The target is the Act minimal PKS acyl carrier protein from Actinomycetes.

Target sequence: MKELTLDDLRSLMRLSAGEDESIDLDGDIIDTTFKDLAYDSLAVLEMASRLERDWGVIVPDEVAATLETPRAVLDYVNERAAVN

Starting minibinder sequence: SPKKLTKKQVKKLYELFSESPIYRKNMRKVRKKVPELGSIEELAEYLHKELSPYKFYLEKKFPGYDVKDIWLKLFEKSQQ

This is the structural model for those sequences.
Amino acid sequence: MKELTLDDLRSLMRLSAGEDESIDLDGDIIDTTFKDLAYDSLAVLEMASRLERDWGVIVPDEVAATLETPRAVLDYVNERAAVN
Amino acid sequence: SPKKLTKKQVKKLYELFSESPIYRKNMRKVRKKVPELGSIEELAEYLHKELSPYKFYLEKKFPGYDVKDIWLKLFEKSQQ
């Protein structure tokens, strides 16, 4: 199982939010909240579903709602990747 | 043949999606396009194109369902 990198997550976030030009994902986003990135809760649920498909880590909807930053997502997925 | 959502399932899904500003923006683009579409099949394809960012959530929650049909049901619900 490969580790999820911030660049991998950037790619997933672009796919999960569609092509919204106002979301700048290339900057220093690791500790910026999804709210401040204009990345709404449905986009987070879609990102979690893509993470399940691509990295094999189950992210229940209620857990996805608690992951407020890209760092939180990276930590959650990478801590669990060794179990799958 | 693909499974179909119940009306109750469509309502719950519509409530979830309608709270998303990004989804609402995409649906506004779809509504502007509708007069140019000549069939339900063209509408389903355009919906799928514009709403494809959410397809894997639907595939996870509704395995065995036709995602394009789900988009059509949500579109119909938004017209009510």

All structures and binding effects described here are computed predictions, not measurements.

## Trial 1

The starting binder, our first template, receives the substitutions Ser20Glu and Tyr57Ile. Predicted binding is greatly reduced, and no reliable bound pose emerges.

In the template, loop residue Ser20 hydrogen-bonds to target Asp40 and rests against Leu42. Tyr57, in helix 4, lies on target Leu45 and Glu46 and hydrogen-bonds to Asp61. Glutamate may be repelled by Asp40, while isoleucine lacks tyrosine's reach and hydroxyl. Either could be responsible.

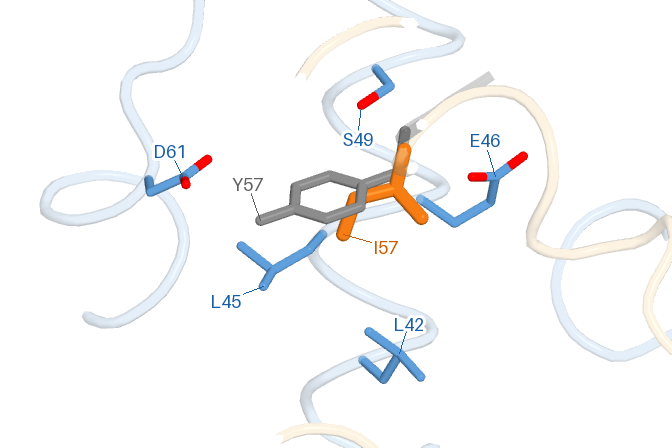
Tyr57Ile near target Leu45, Glu46 and Asp61, with the old side chain gray, the new one orange and target residues blue. Each close-up shows one of several predicted models, with close polar atoms joined by dashes; the text counts only contacts that most of the models share.

## Trial 2

Phe17His and Ser20Arg together make predicted binding much weaker, leaving the binder's placement uncertain.

Phe17, in helix 1, shares target Leu42 with Ser20. Histidine is a more polar partner for that leucine. Arginine complements the charge of target Asp40, but may be too bulky for the space serine occupies.

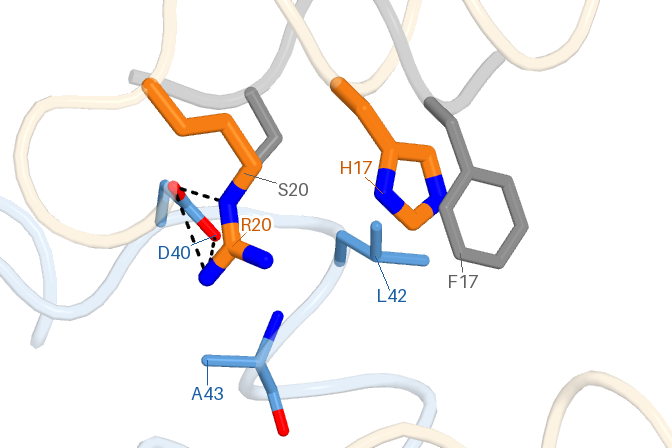
Phe17His and Ser20Arg beside target Asp40, Leu42 and Ala43.

## Trial 3

The pair Tyr54Arg and Tyr57Asn is predicted to be strongly deleterious.

Loop residue Tyr54 originally covers target Leu42, and Tyr57 covers Leu45. Replacing both rings with polar groups plausibly leaves these leucines poorly buried, although the variant has no dependable pose in which to check this.

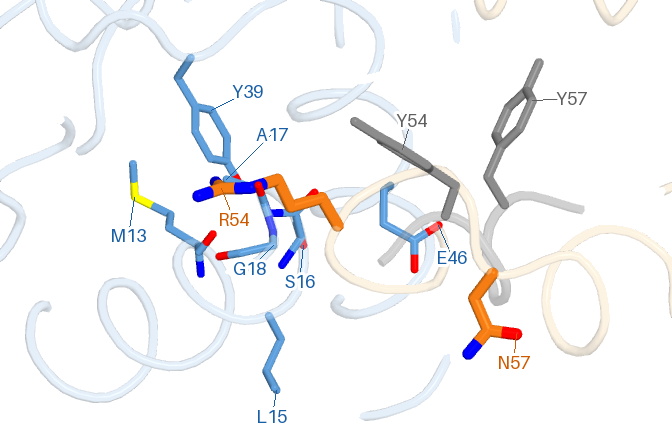
Tyr54Arg and Tyr57Asn, laid onto the template's pose, with target Leu15, Ser16, Tyr39 and Glu46.

## Trial 4

With Phe17Ser and Tyr57Met, the modelled interaction gets far weaker, and again no convincing complex forms.

Serine is too small and polar to replace the binder's phenylalanine against target Leu42. Methionine stays hydrophobic but cannot reproduce tyrosine's hydrogen bond to target Asp61. Their separate costs are unknown.

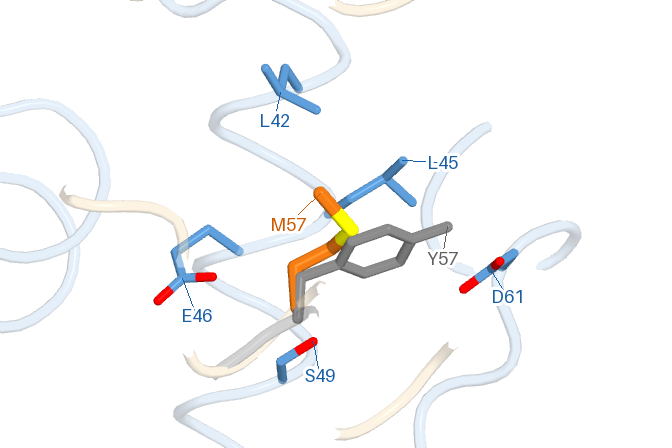
Tyr57Met among target Leu42, Leu45, Glu46, Ser49 and Asp61.

## Trial 5

Phe56Thr is tried alone in helix 4, and predicted binding is improved.

Phenylalanine lies against target Arg50 and Arg53 while its backbone hydrogen-bonds to Glu46. Threonine keeps that backbone bond, adds a side-chain hydrogen bond to Glu46 and settles against Ser49 and Arg50. A compact hydroxyl-bearing residue seems to suit this polar stretch of target helix better than a ring. This variant becomes the template.

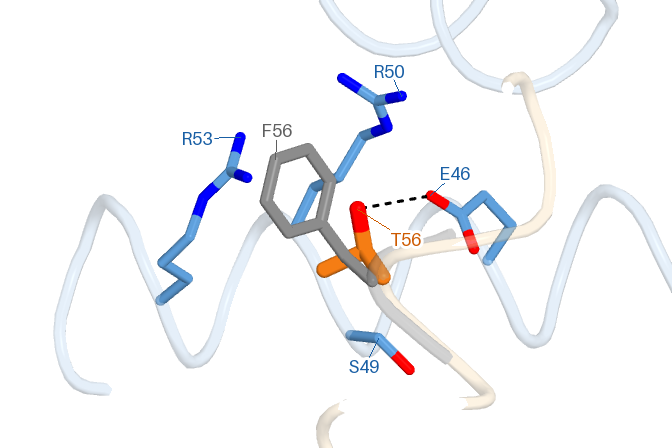
Phe56Thr facing target Glu46, Ser49, Arg50 and Arg53.

## Trial 6

Pro21Lys, in helix 2, is combined with Tyr54Gly. Predicted binding is stronger.

Proline only leans on target Asp40, whereas lysine, which has a backbone NH to donate, forms a main-chain hydrogen bond to it. Gly54 gives up the ring's contact with target Leu42 and makes a backbone hydrogen bond to Glu46, while binder Pro53 takes over on Leu42. These gains apparently outweigh a new approach of like charges, binder Glu50 and target Asp20. Neither substitution can be credited alone, and both are carried forward.

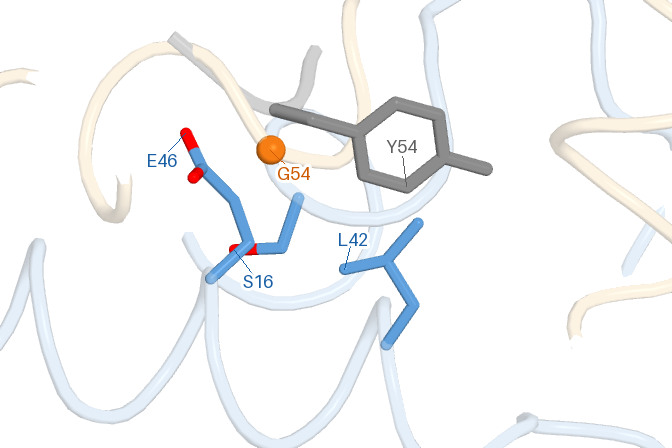
Tyr54Gly near target Ser16, Leu42 and Glu46.

## Trial 7

Introducing Ser52Trp and Lys61Tyr reduces predicted binding.

Loop residue Ser52 hydrogen-bonds to the backbone of target Leu15, but tryptophan merely rests on Ser16. In helix 4, Lys61 forms a salt bridge with target Asp61, which tyrosine replaces with an uncharged hydrogen bond. The added aromatic surface evidently does not repay these polar losses.

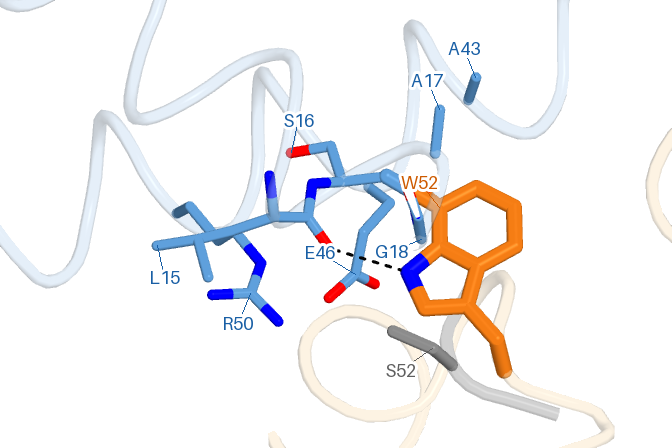
Ser52Trp beside target Leu15, Ser16, Ala17 and Gly18.

## Trial 8

Ser20Arg returns, now with Pro53Lys, and predicted binding is sharply reduced. No trustworthy pose remains.

Both original loop residues touch target Leu42, and Ser20 also bonds to Asp40. Long, charged side chains probably fit poorly around the leucine, and losing proline may loosen its loop. A positive charge is not automatically useful on an acidic target.

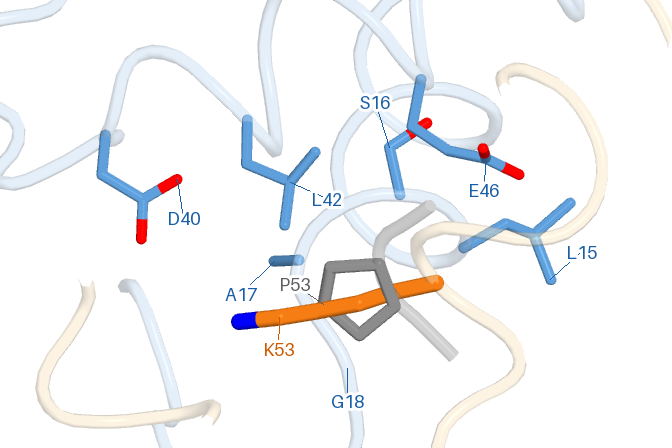
Pro53Lys near target Ser16, Asp40, Leu42 and Glu46.

## Trial 9

The single substitution Lys60Tyr, in helix 4, is predicted to be roughly neutral.

Lysine touches target Ser49 and forms salt bridges with Glu52 and Asp61. Tyrosine instead lays its ring against Glu52 and Arg53. Packing seems to compensate for the lost charge pairing, so this position accepts quite different chemistry. The template keeps lysine.

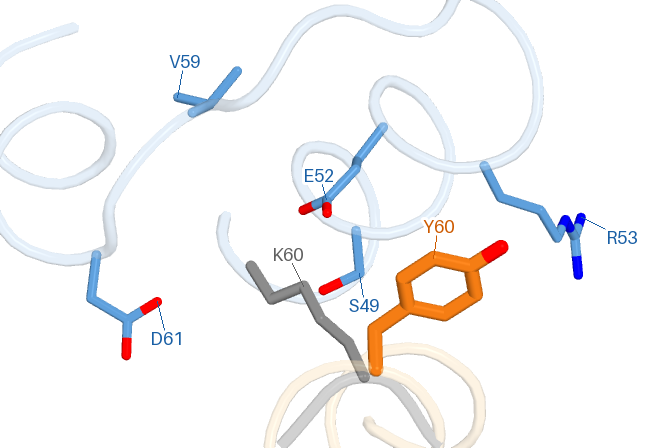
Lys60Tyr with target Ser49, Glu52, Arg53 and Asp61.

## Trial 10

When Leu16Met accompanies Thr56Asn, the modelled interaction gets weaker.

Leu16, in helix 1, sits against target Leu45, whereas methionine only grazes Leu42 and Leu45. Asn56 preserves the hydrogen bonds to target Glu46 and adds one to Arg53, but leaves Ser49. Looser hydrophobic packing or a poorer fit at position 56 could explain the result. Extra hydrogen bonds do not guarantee a gain.

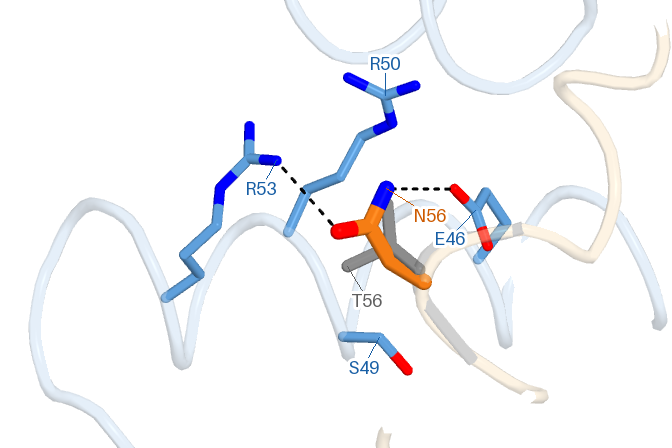
Thr56Asn facing target Glu46, Ser49, Arg50 and Arg53.

## Trial 11

Ile22Arg in helix 2 and Lys55Tyr in helix 4 leave predicted binding essentially unchanged.

Ile22 contacts target Ala17, Glu21 and Asp40, with a backbone hydrogen bond to Asp40. Arginine instead bonds to the backbones of Leu15 and Ser16. Position 55 trades its backbone bond to target Glu46 for packing on Leu42. The whole binder shifts, and Ser20 loses its bond to Asp40. Gains and losses appear to balance in this altered pose, and neither substitution is kept.

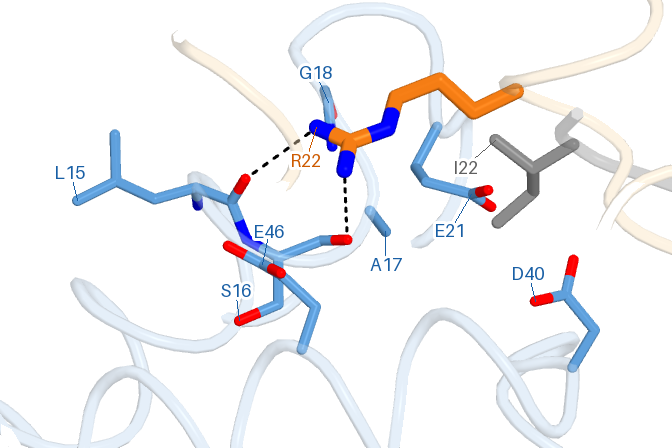
Ile22Arg near target Leu15, Ser16, Ala17, Gly18 and Asp40.

## Trial 12

Ser20Leu, on its own, is predicted to be highly deleterious.

Leucine touches target Ser41 and Leu42 but cannot hydrogen-bond to Asp40. Binder Leu16 also loses target Leu45, and binder Pro53 loses Leu42, as though the larger side chain wedges the surfaces apart. Together with the glutamate and arginine variants, this suggests that in the template's pose position 20 needs to be small and polar.

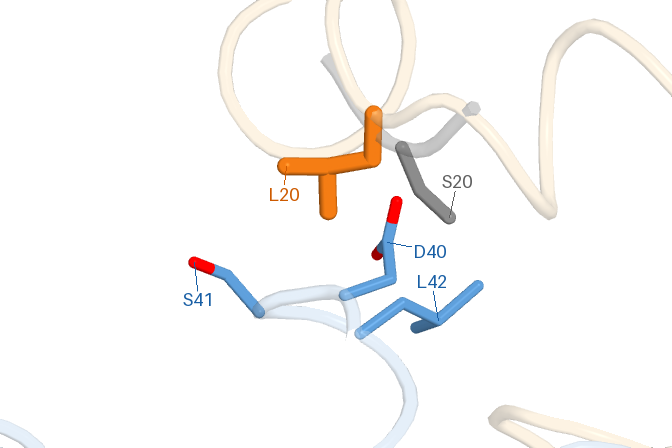
Ser20Leu against target Asp40, Ser41 and Leu42.

## Trial 13

After Phe17Leu and Ile22Leu, predicted binding is far weaker.

Leu17 still touches target Leu42. Leu22 keeps the contact with Ala17 and the backbone bond to Asp40, but no longer packs against Glu21 or Asp40. These modest changes do not readily explain so large an effect. Side-chain shape may matter even when hydrophobic character is conserved.

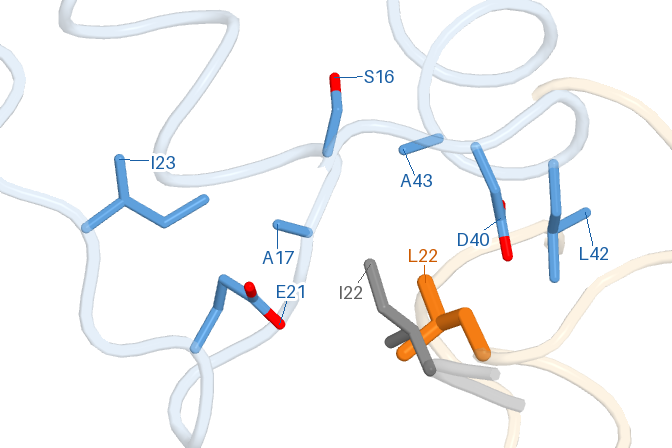
Ile22Leu among target Ala17, Glu21, Ile23 and Asp40.

## Trial 14

Lys25Met and Tyr57Leu are made together, and predicted binding is reduced.

Lys25, in helix 2, forms a salt bridge with target Glu21 in this template, while methionine finds no lasting partner. Leu57 retains the packing on target Leu45 and the backbone bond to Glu46, but loses the hydrogen bond to Asp61. Each substitution removes a link to an acidic residue, so both may contribute.

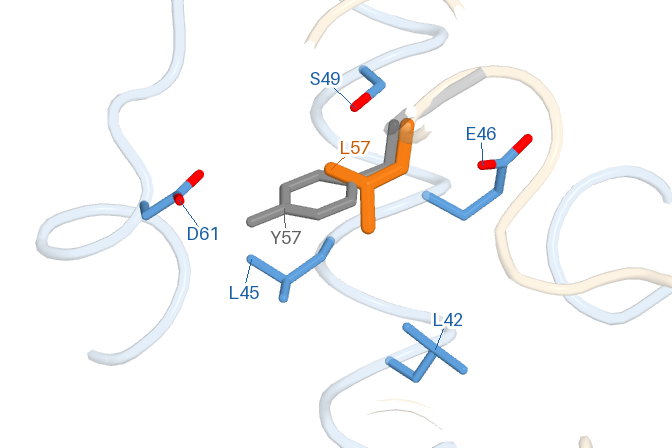
Tyr57Leu near target Leu45, Glu46 and Asp61.

## Trial 15

Lys21Tyr is paired with Gly54Tyr, which restores the starting residue at 54. The modelled interaction gets weaker.

Tyr21 keeps the backbone hydrogen bond to target Asp40, so that bond does not require lysine. Tyr54 regains target Leu42, but the backbone bond to Glu46 disappears, as does binder Pro53's contact with Leu42. This hints that glycine lets the loop sit better, though losing the charge at 21 could also matter.

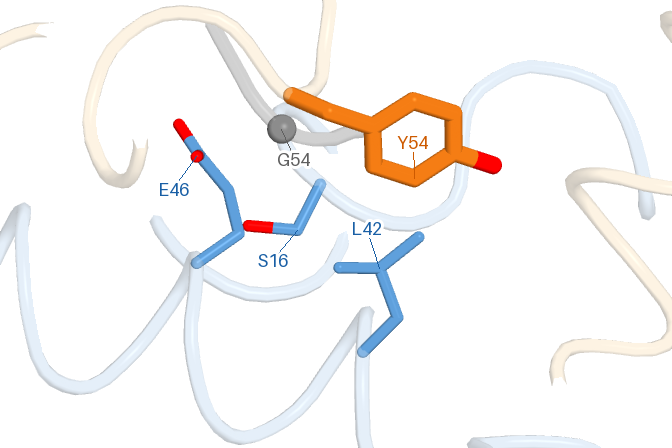
Gly54Tyr beside target Ser16, Leu42 and Glu46.

## Trial 16

Gly54Tyr and Thr56Phe put back both starting aromatics, and predicted binding is much weaker.

The backbone bond from position 54 to target Glu46 goes, along with threonine's side-chain bond to it. Farther away, binder Lys21 and Ile22 lose their backbone bonds to target Asp40. Bulk near Glu46 thus seems to disturb the seating of helix 2 as well, and Lys21 is not enough to compensate.

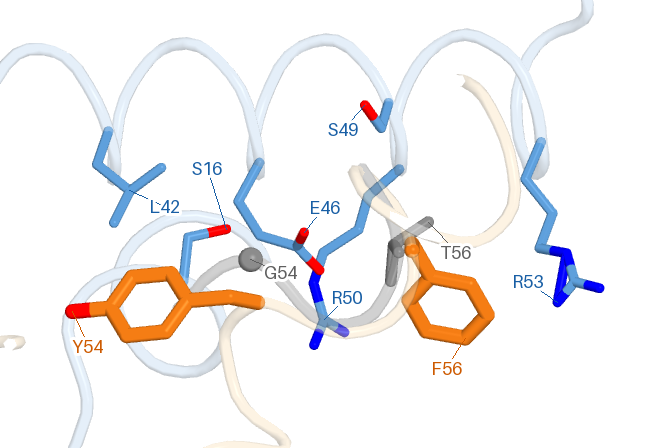
Gly54Tyr and Thr56Phe with target Leu42, Glu46, Arg50 and Arg53.

## Trial 17

Lys25Arg and Asn26Gln, neighbours in helix 2, are jointly predicted to be beneficial.

Arginine exchanges lysine's salt bridge with target Glu21 for one with Asp20, and also hydrogen-bonds to Ser22. Asn26 only brushes Glu21, whereas the longer glutamine bonds to the backbone of target Ala17. Binder Ile22 moves onto target Ile23, and binder Glu50 no longer sits close to target Asp20. Greater reach and hydrogen-bonding capacity plausibly suit this acidic loop region. Both substitutions enter the template.

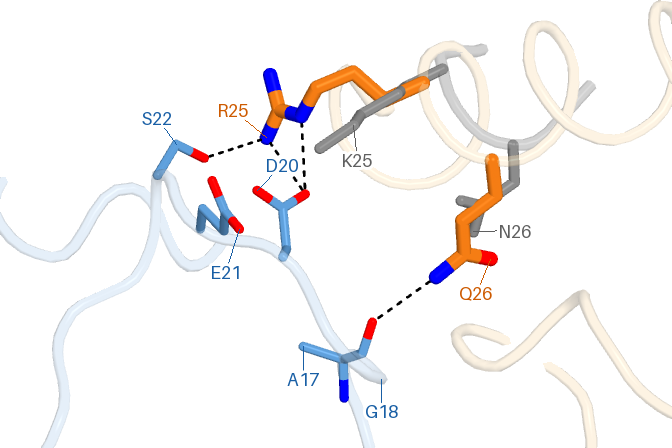
Lys25Arg and Asn26Gln with target Ala17, Asp20, Glu21 and Ser22.

## Trial 18

With Thr56Tyr alone, predicted binding is weaker.

Tyrosine keeps the backbone bond to target Glu46 and the packing against Ser49, Arg50 and Arg53, but loses the side-chain bond to Glu46. Its hydroxyl presumably lies too far from the backbone to do threonine's job. The template retains Thr56.

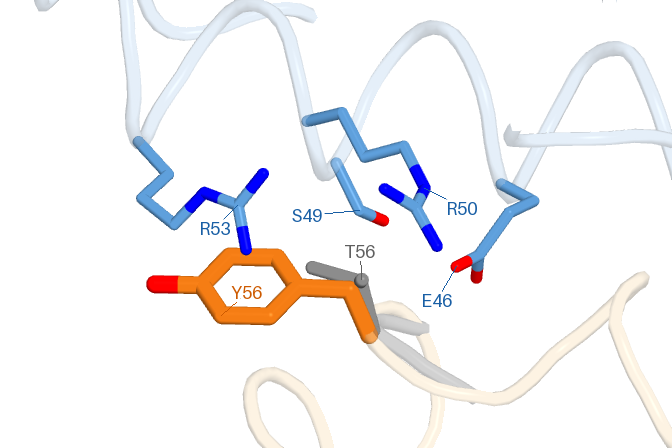
Thr56Tyr facing target Glu46, Ser49, Arg50 and Arg53.

## The resulting design

The best design is the template from trial 17, carrying Pro21Lys, Lys25Arg, Asn26Gln, Tyr54Gly and Phe56Thr. Its interface is confidently modelled, and its predicted binding is far stronger than that of the starting binder.

Final sequence: SPKKLTKKQVKKLYELFSESKIYRRQMRKVRKKVPELGSIEELAEYLHKELSPGKTYLEKKFPGYDVKDIWLKLFEKSQQ

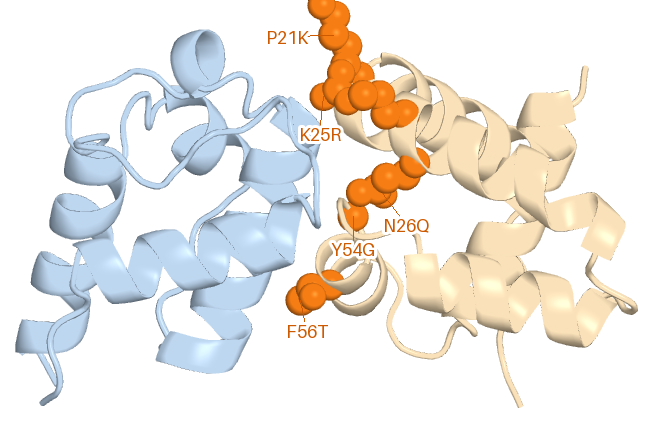
The final complex, with the target pale blue, the binder pale orange and side chains that differ from the start as orange spheres.

## What the target wants

The predictions favor a close hydrophobic fit over target Leu42 and Leu45, supplied by binder Leu16, Phe17, Pro53 and Tyr57. Every variant replacing one of these fares worse, although each also carries another substitution.

Beside this patch, the predictions favor small residues and an accessible backbone. Target Asp40 takes hydrogen bonds from binder Ser20 and the main chain of Lys21 and Ile22. Target Glu46 takes them from the main chain of binder residues 54 to 57 and the Thr56 hydroxyl. Ser20 and Thr56 have the most direct support, while Gly54 is supported only in combinations.

At the edges, long polar or positive side chains are favored: binder Arg25 and Gln26 toward target Ala17, Asp20 and Ser22, and binder Lys61 toward target Asp61. Position 60 accepts lysine or tyrosine.

The predictions argue against bulk at binder position 20, aromatic rings at 56 and probably 54, and giving up polar links to the target's acidic residues without gaining packing in return.